# Interface mutations in a minibinder against the putative HTH-type transcriptional regulator YdzF

The site on YdzF, from Actinomycetes, poses a problem of mixed chemistry. Its helices and strands carry many charged side chains, while an adjoining loop displays tryptophan, proline and leucine. A binder must accommodate both kinds of surface and offset the cost of displacing water from polar groups. All structures and binding outcomes described here are computational predictions, not measurements.

Target sequence: MRGLAEPQCPVDTAMGVLSGRWKGSILWRLHENGAMRPGELRREISGVSEAVLLRQLAELVDDGLVVRTDHGTWPLHVSYEISEYGATAGPLVEQLCAWGRAHQARIG

Starting minibinder: SELRKKLEKMSLKELFELVDKKMKEADEVFKELEKRVSDKEIVERFQDVRWDLAANVDHARKLGPKGREYLILIIMNVYFLIERGKEVLKNQ

Predicted complex (target, then binder):
């Protein structure tokens, strides 16, 4: 693979980080509600499977947009929250939601 | 504990096979709780812990061998969850 180090257009970089059917929804819920457990997210995001939700969360954690916190050893519980860096994407997600709503209204 | 000592003797492969088996057992307990238990807070709490443990198993897989001790702890929590759920069903 040659050329992998070439600069990407900044919009391509942003789309690459936010790509994934559920990442926008996850970020929006965490932005609005603060820290959430996986089960809480699953209930708030209709239609997502366990495997897909966990994979999308792991990718958001790997990209630094979401922080995973283990709260102890007995009983184990885990929560996810938007990171300080991830919060800078909050206004972008809000604008995407607004644009999406307008588009839905246009096409009926 | 006796469970921990048993788990410490198992290979990593055996531990992942065991946790997958016990998570399926927890799912069966959840189905019974959902059907038979009217207190929705109890049922929701069980489901939340079950989902937390699924997220923990996923994380343990990413850690590989370094996650062995973590996986043992996860399995102990799954056993506890199953026993707690069965105790609730017994008292219905």
């Amino acid at each position: 693979m040659r050329g992998l180090a070439e600069p990407q257009c900044p919009v391509d970089t942003a789309m690459g980080v936010l790509s994934g059917r559920w990442k926008g929804s996850i970020l929006w819920r965490l932005h609005e509600n603060g820290a959430m457990r996986p089960g809480e997210l699953r209930r708030e995001i209709s239609g997502v499977s366990e495997a897909v939700l966990l994979r999308q969360l792991a990718e958001l954690v790997d990209d630094g947009l979401v922080v995973r916190t283990d709260h102890g050893t007995w009983p184990l519980h885990v929560s996810y929250e938007i990171s300080e860096y991830g919060a800078t994407a909050g206004p972008l997600v809000e604008q995407l939601c607004a644009w999406g709503r307008a588009h839905q209204a246009r096409i009926g | 504990s006796e469970l921990r000592k048993k788990l410490e003797k198992m290979s990593l492969k055996e531990l992942f096979e065991l946790v997958d088996k016990k998570m399926k057992e927890a799912d069966e307990v959840f189905k019974e709780l959902e059907k038979r238990v009217s207190d929705k807070e109890i049922v929701e709490r069980f489901q939340d812990v079950r989902w937390d443990l699924a997220a923990n198993v996923d994380h343990a897989r990413k850690l590989g061998p370094k996650g062995r001790e973590y996986l043992i702890l996860i399995i102990m929590n799954v056993y506890f969850l199953i026993e707690r759920g069965k105790e609730v069903l017994k008292n219905q």

The 92-residue binder meets the site with helix 3, mostly opposite the charged residues, and helix 4, mostly along the loop. Each mutant is built on and compared with the working design, the best variant up to that point. Residues belong to the binder unless marked as the target's.

## p.Tyr70Phe

With p.Tyr70Phe, computed binding goes up. Tyr70, in helix 4, hydrogen-bonds to target Arg68 and Asp70, whereas phenylalanine lacks the hydroxyl and rests against target Leu76. Nonpolar packing may be worth more here than hydrogen bonds that compete with water. The mutation enters the working design.

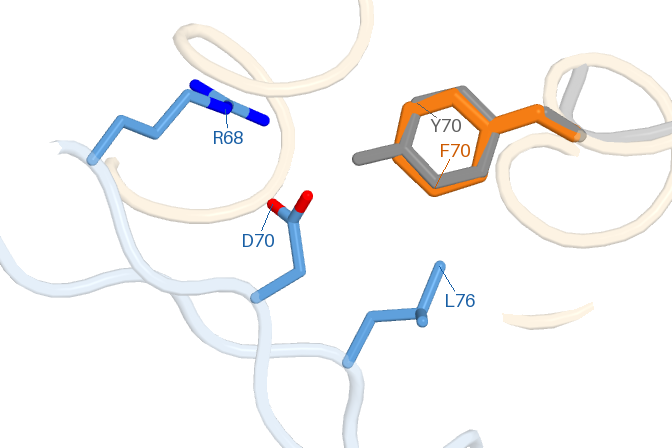
The p.Tyr70Phe site, with the old side chain gray, the new one orange, and target Arg68, Asp70 and Leu76 blue. These views use one predicted model apiece and draw its polar contacts as dashes; the text counts only contacts that most of the models share.

## p.Asn77Leu

The p.Asn77Leu mutation is predicted to impair binding and is not kept. Asn77, in helix 4, lies against target Trp74 and Leu76 and hydrogen-bonds to the backbone of target Thr73 and Leu76. Leucine preserves the packing but cannot make those bonds. Their loss probably explains the result, even though Asn56 gains a backbone bond to target Leu76.

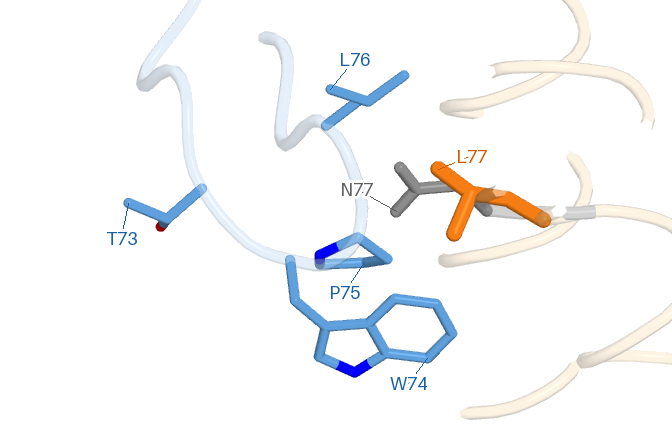
The p.Asn77Leu site beside target Thr73, Trp74, Pro75 and Leu76.

## p.Arg84Gln

The calculation treats p.Arg84Gln as neutral. Neither side chain makes a persistent target contact from this helix 4 position, consistent with the charge mattering little in this design. Arg84 stays.

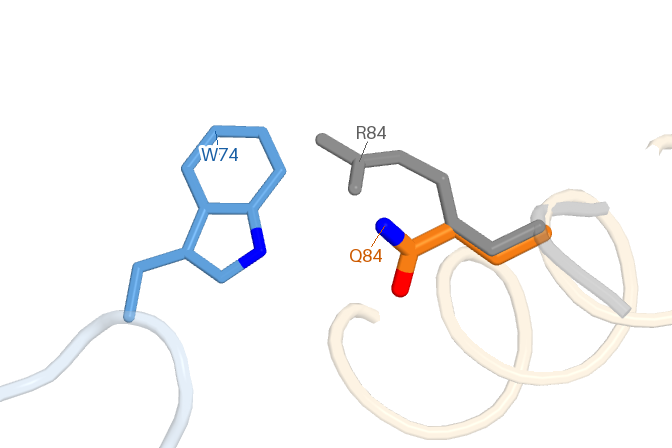
The p.Arg84Gln site with target Trp74.

## p.Arg50Lys

The p.Arg50Lys mutation is expected to reduce affinity. Arg50, in helix 3, forms a salt bridge with target Glu50, which lysine only grazes. Since the charge is unchanged, the reach and forked geometry of the guanidinium group seem to matter. Arginine is retained.

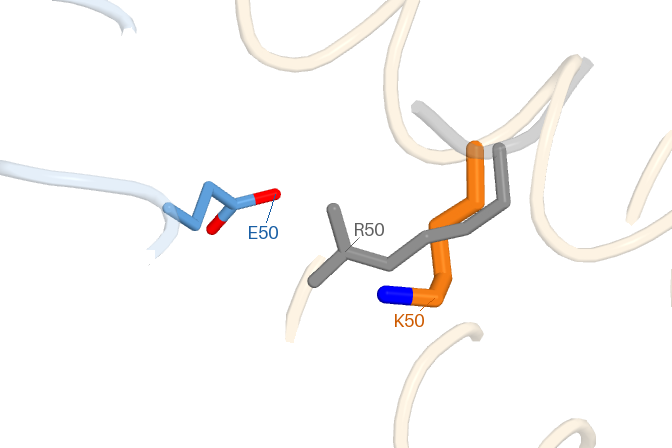
The p.Arg50Lys site opposite target Glu50.

## p.Asp52Leu

Computed binding goes down sharply with p.Asp52Leu. Asp52, in helix 3, pairs with target Arg37 and sits against target His77 and Val78. The mutant cannot be placed reliably on the target, so its contacts are unknown, but leucine would plausibly leave that arginine without a countercharge. Asp52 stays.

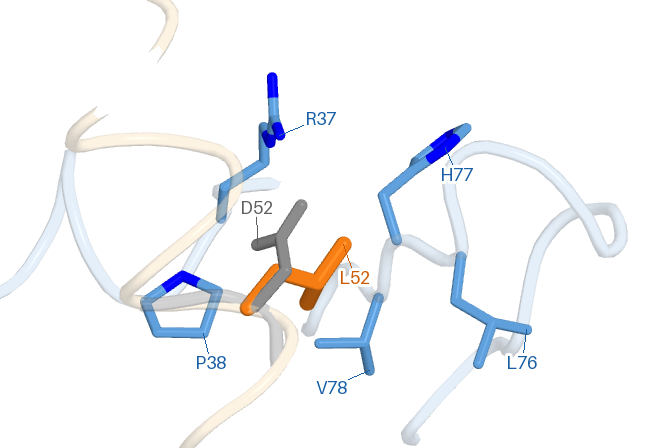
The p.Asp52Leu mutant laid onto the working design's pose, near target Arg37, His77 and Val78.

## p.Asp48Gln

The p.Asp48Gln mutant is disfavored by the calculation and set aside. Asp48, in helix 3, forms a salt bridge with target Arg43, while the uncharged glutamine lies against target Arg37 instead. Glu44 also loses its bridge to target Arg43, suggesting that negative charge at position 48 helps hold this arginine at the interface.

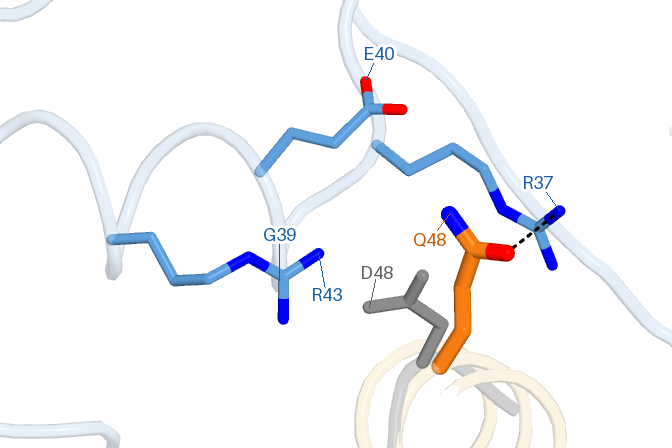
The p.Asp48Gln site with target Arg37, Gly39, Glu40 and Arg43.

## p.Asp48Glu + p.Trp51Tyr

Together, p.Asp48Glu + p.Trp51Tyr are predicted to be strongly deleterious. In the working design, Asp48 pairs with target Arg43, and Trp51, one turn along helix 3, covers target Pro38, Gly39, Arg42 and Glu50. No dependable binding geometry emerges for the mutant. Tyrosine may be too small to replace the indole, but this pair alone cannot separate the two effects. Neither mutation is kept.

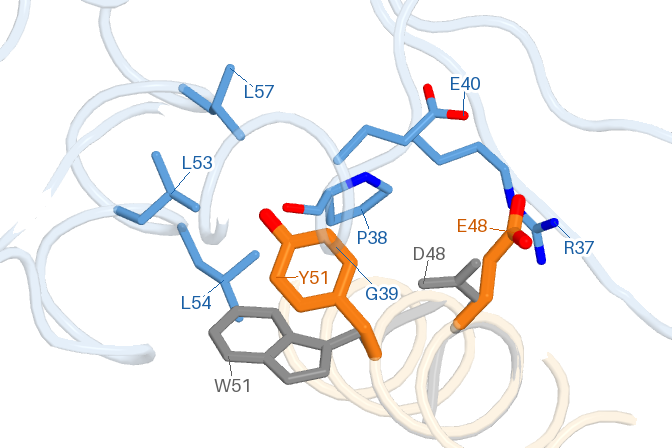
The p.Asp48Glu + p.Trp51Tyr mutant laid onto the working design's pose, near target Arg37, Pro38, Gly39 and Leu53.

## p.Phe70Asp

The p.Phe70Asp mutation is predicted to impair binding. It removes the ring that meets target Leu76, and the mutant's placement is uncertain. Taken with the tyrosine comparison, this suggests that position 70 prefers a nonpolar group, despite the nearby target Arg68. Phe70 remains.

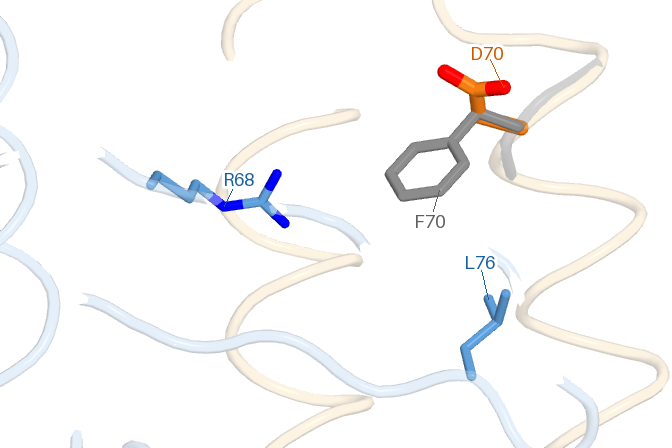
The p.Phe70Asp site with target Arg68 and Leu76.

## p.Leu81His

Computed binding is essentially unchanged by p.Leu81His. Leu81, in helix 4, only brushes target Trp74, and histidine is similarly marginal against target Pro75. Leu53 loses contact with target Leu76 at no evident cost. The working design keeps Leu81.

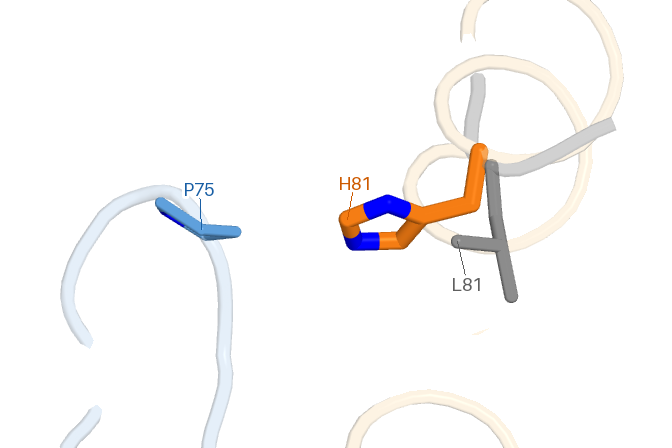
The p.Leu81His site with target Pro75.

## p.Arg45Trp + p.Phe80Glu

The combination p.Arg45Trp + p.Phe80Glu is expected to enhance affinity greatly. Arg45, in helix 3, has no lasting target contact, whereas Trp45 lies against target Trp74. In helix 4, Glu80 touches that same tryptophan, as Phe80 does. Elsewhere, Asn56 gains packing and a backbone hydrogen bond with target Leu76, Phe70 reaches target Asp70, and Leu53 leaves target Leu76.

Enclosing the target's indole from both helices is a plausible source of the gain, although neither mutation is tested alone. Both are carried forward.

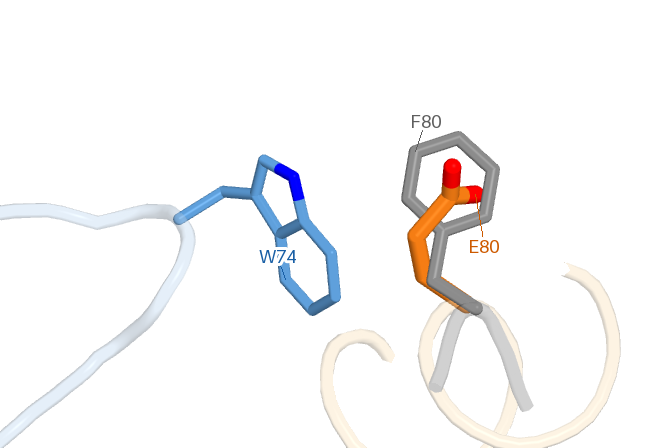
The p.Phe80Glu site with target Trp74.

## p.Ala54Phe + p.Arg84Trp

The calculation strongly disfavors p.Ala54Phe + p.Arg84Trp. Ala54, in helix 3, lightly touches target Glu50 and Leu54. Phenylalanine presses against that glutamate, and the salt bridge from Arg50 disappears. Arg84 now rests on target Trp74 in the working design, but Trp84 finds no stable partner. Asn56 also loses its backbone bond to target Leu76. Crowding at position 54, lost packing at position 84, or both could be responsible, and the pair is dropped.

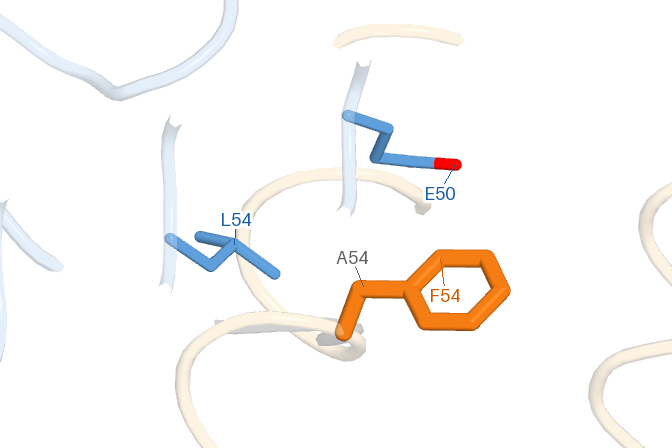
The p.Ala54Phe site with target Glu50 and Leu54.

## p.Leu73Phe

With p.Leu73Phe, computed binding goes down markedly. Both side chains contact target Thr73 and Leu76 from helix 4, but in the mutant Asn56 loses its backbone bond to target Leu76 and Phe70 parts from target Asp70. The larger, rigid ring probably disturbs the fit of its neighbors. Leu73 stays.

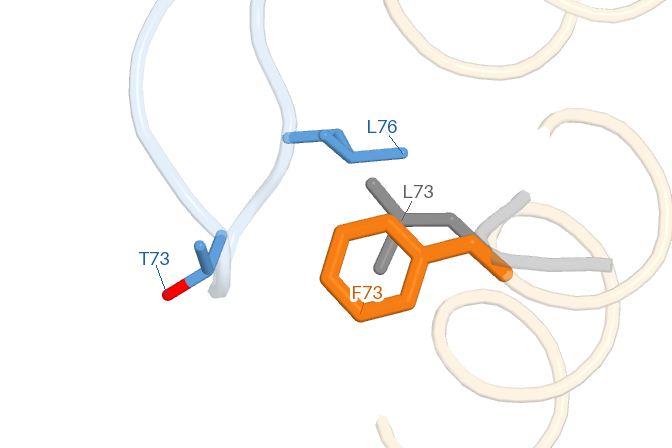
The p.Leu73Phe site with target Thr73 and Leu76.

## p.His59Phe

The p.His59Phe mutation is predicted to be deleterious and is not adopted. Either ring, projecting from helix 3, lies against target Arg68, so the direct contact does not explain the difference. A small shift may contribute, since Leu53 regains contact with target Leu76 while Asn56 loses its bond to that residue's backbone.

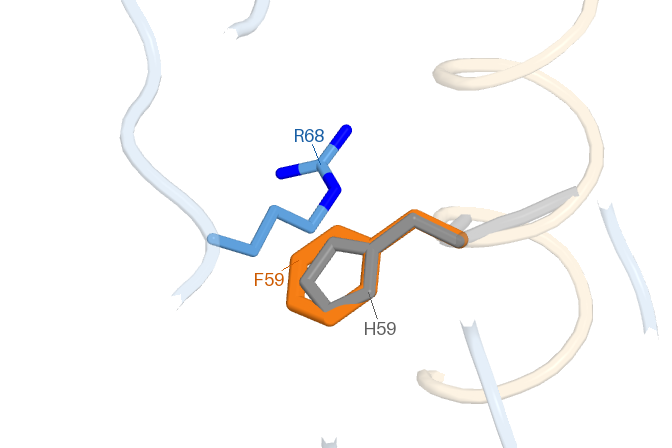
The p.His59Phe site with target Arg68.

## p.Asp48Glu

On its own, p.Asp48Glu is predicted to be neutral. Glutamate preserves the salt bridge to target Arg43, which glutamine does not, so charge appears more important than length. This also points to p.Trp51Tyr as the likelier liability in the earlier pair, although the working design has since changed. Asp48 is retained.

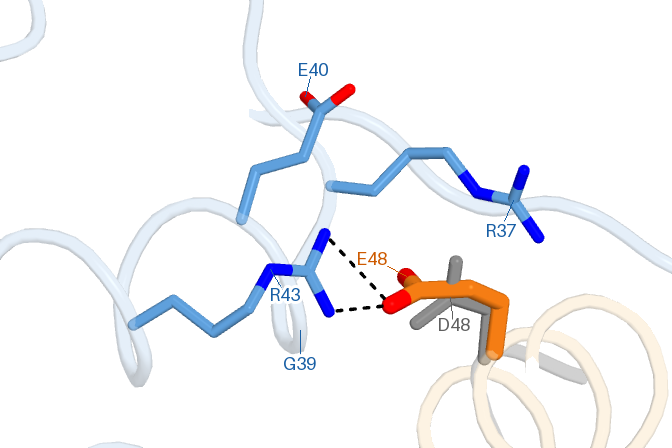
The p.Asp48Glu site with target Arg37, Gly39, Glu40 and Arg43.

## p.Asn77Gly

The p.Asn77Gly mutation is expected to reduce affinity severely. Glycine gives up both the backbone hydrogen bonds and the packing that asparagine makes with the target loop, keeping only a glancing contact with target Trp74. Asn56 and Phe70 also lose packing against target Leu76, and new contacts from Trp51 and Ala55 do not compensate. The penalty is consistent with Asn77 supplying shape as well as polarity, and glycine may also destabilize helix 4. Asn77 remains.

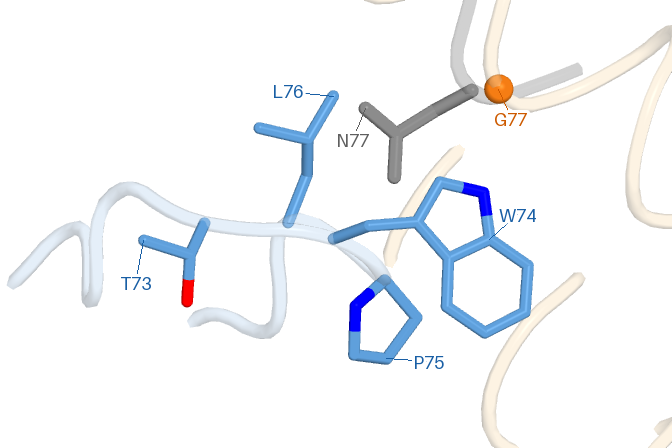
The p.Asn77Gly site beside target Thr73, Trp74, Pro75 and Leu76.

## p.Lys62Met + p.Leu81Phe

Computed binding goes down for p.Lys62Met + p.Leu81Phe. Lys62, in helix 3, contacts target Ala58 and forms a salt bridge with target Asp62. Methionine loses the bridge and scarcely reaches the alanine, while Phe81 meets target Trp74 more fully than leucine does. Losses at position 62 may outweigh that added packing, but the effects are not separated. Neither mutation is kept.

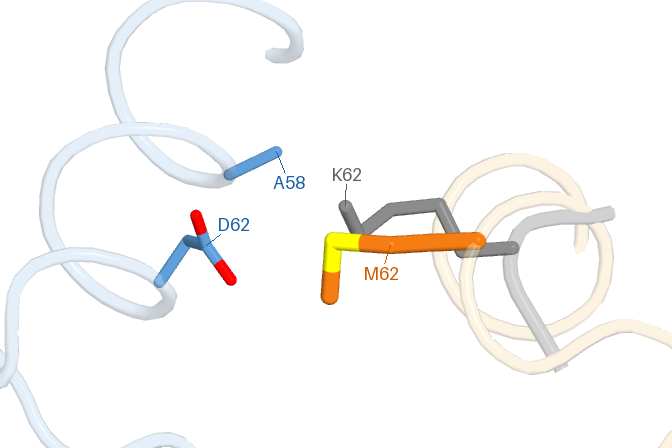
The p.Lys62Met site with target Ala58 and Asp62.

## p.Lys62Arg

The p.Lys62Arg mutation is predicted to improve binding. Arginine maintains the contact with target Ala58 but lacks lysine's salt bridge to target Asp62, so the contacts do not account for the gain. The mutation joins the working design.

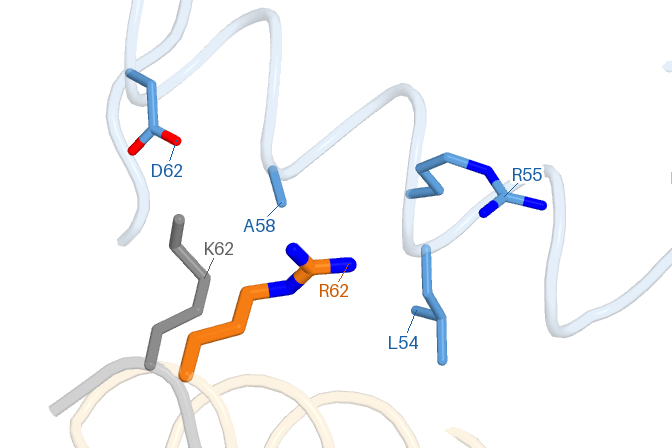
The p.Lys62Arg site with target Leu54, Arg55, Ala58 and Asp62.

## p.Arg45Trp + p.Lys62Arg + p.Tyr70Phe + p.Phe80Glu

The best design of the series carries these four mutations. Its computed binding is far better than that of the starting design, and its interface is predicted with confidence.

Final sequence: SELRKKLEKMSLKELFELVDKKMKEADEVFKELEKRVSDKEIVEWFQDVRWDLAANVDHARRLGPKGREFLILIIMNVYELIERGKEVLKNQ

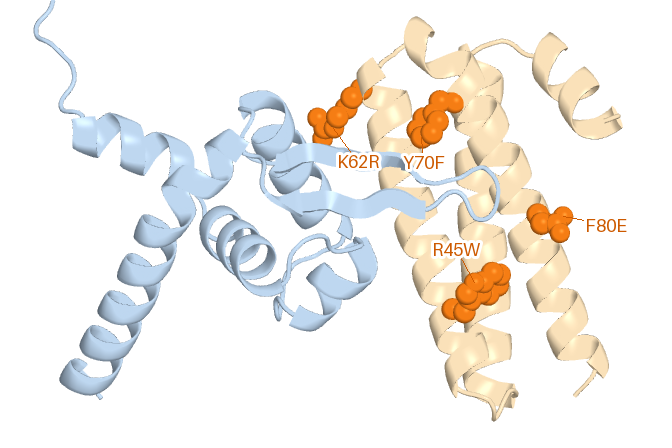
The final complex, with the target pale blue, the binder pale orange, and side chains that differ from the start as orange spheres.

Along helix 3, the predictions favor matched charges: aspartate or glutamate at position 48 for target Arg43, aspartate at 52 for target Arg37, and arginine at 50 for target Glu50. Arginine is also preferred to lysine at 62, for unclear reasons. Paired mutations more tentatively support tryptophan at 51 and a small residue at 54.

Around the target loop, the predictions favor close packing combined with hydrogen bonds to its backbone. Phe70 and Leu73 meet target Leu76, Asn77 and Asn56 engage the main chain, and Trp45 and Glu80, favored as a pair, contact target Trp74. Positions 81 and 84 each tolerate a polar replacement in an earlier design, although both touch target Trp74 in the final one.

The calculation disfavors removing the charge at 48 or 52, shortening Arg50 to lysine, placing a polar group at 70, and losing the amide at 77. Added aromatic bulk is not a general remedy either, as phenylalanine is predicted to impair binding at both 59 and 73.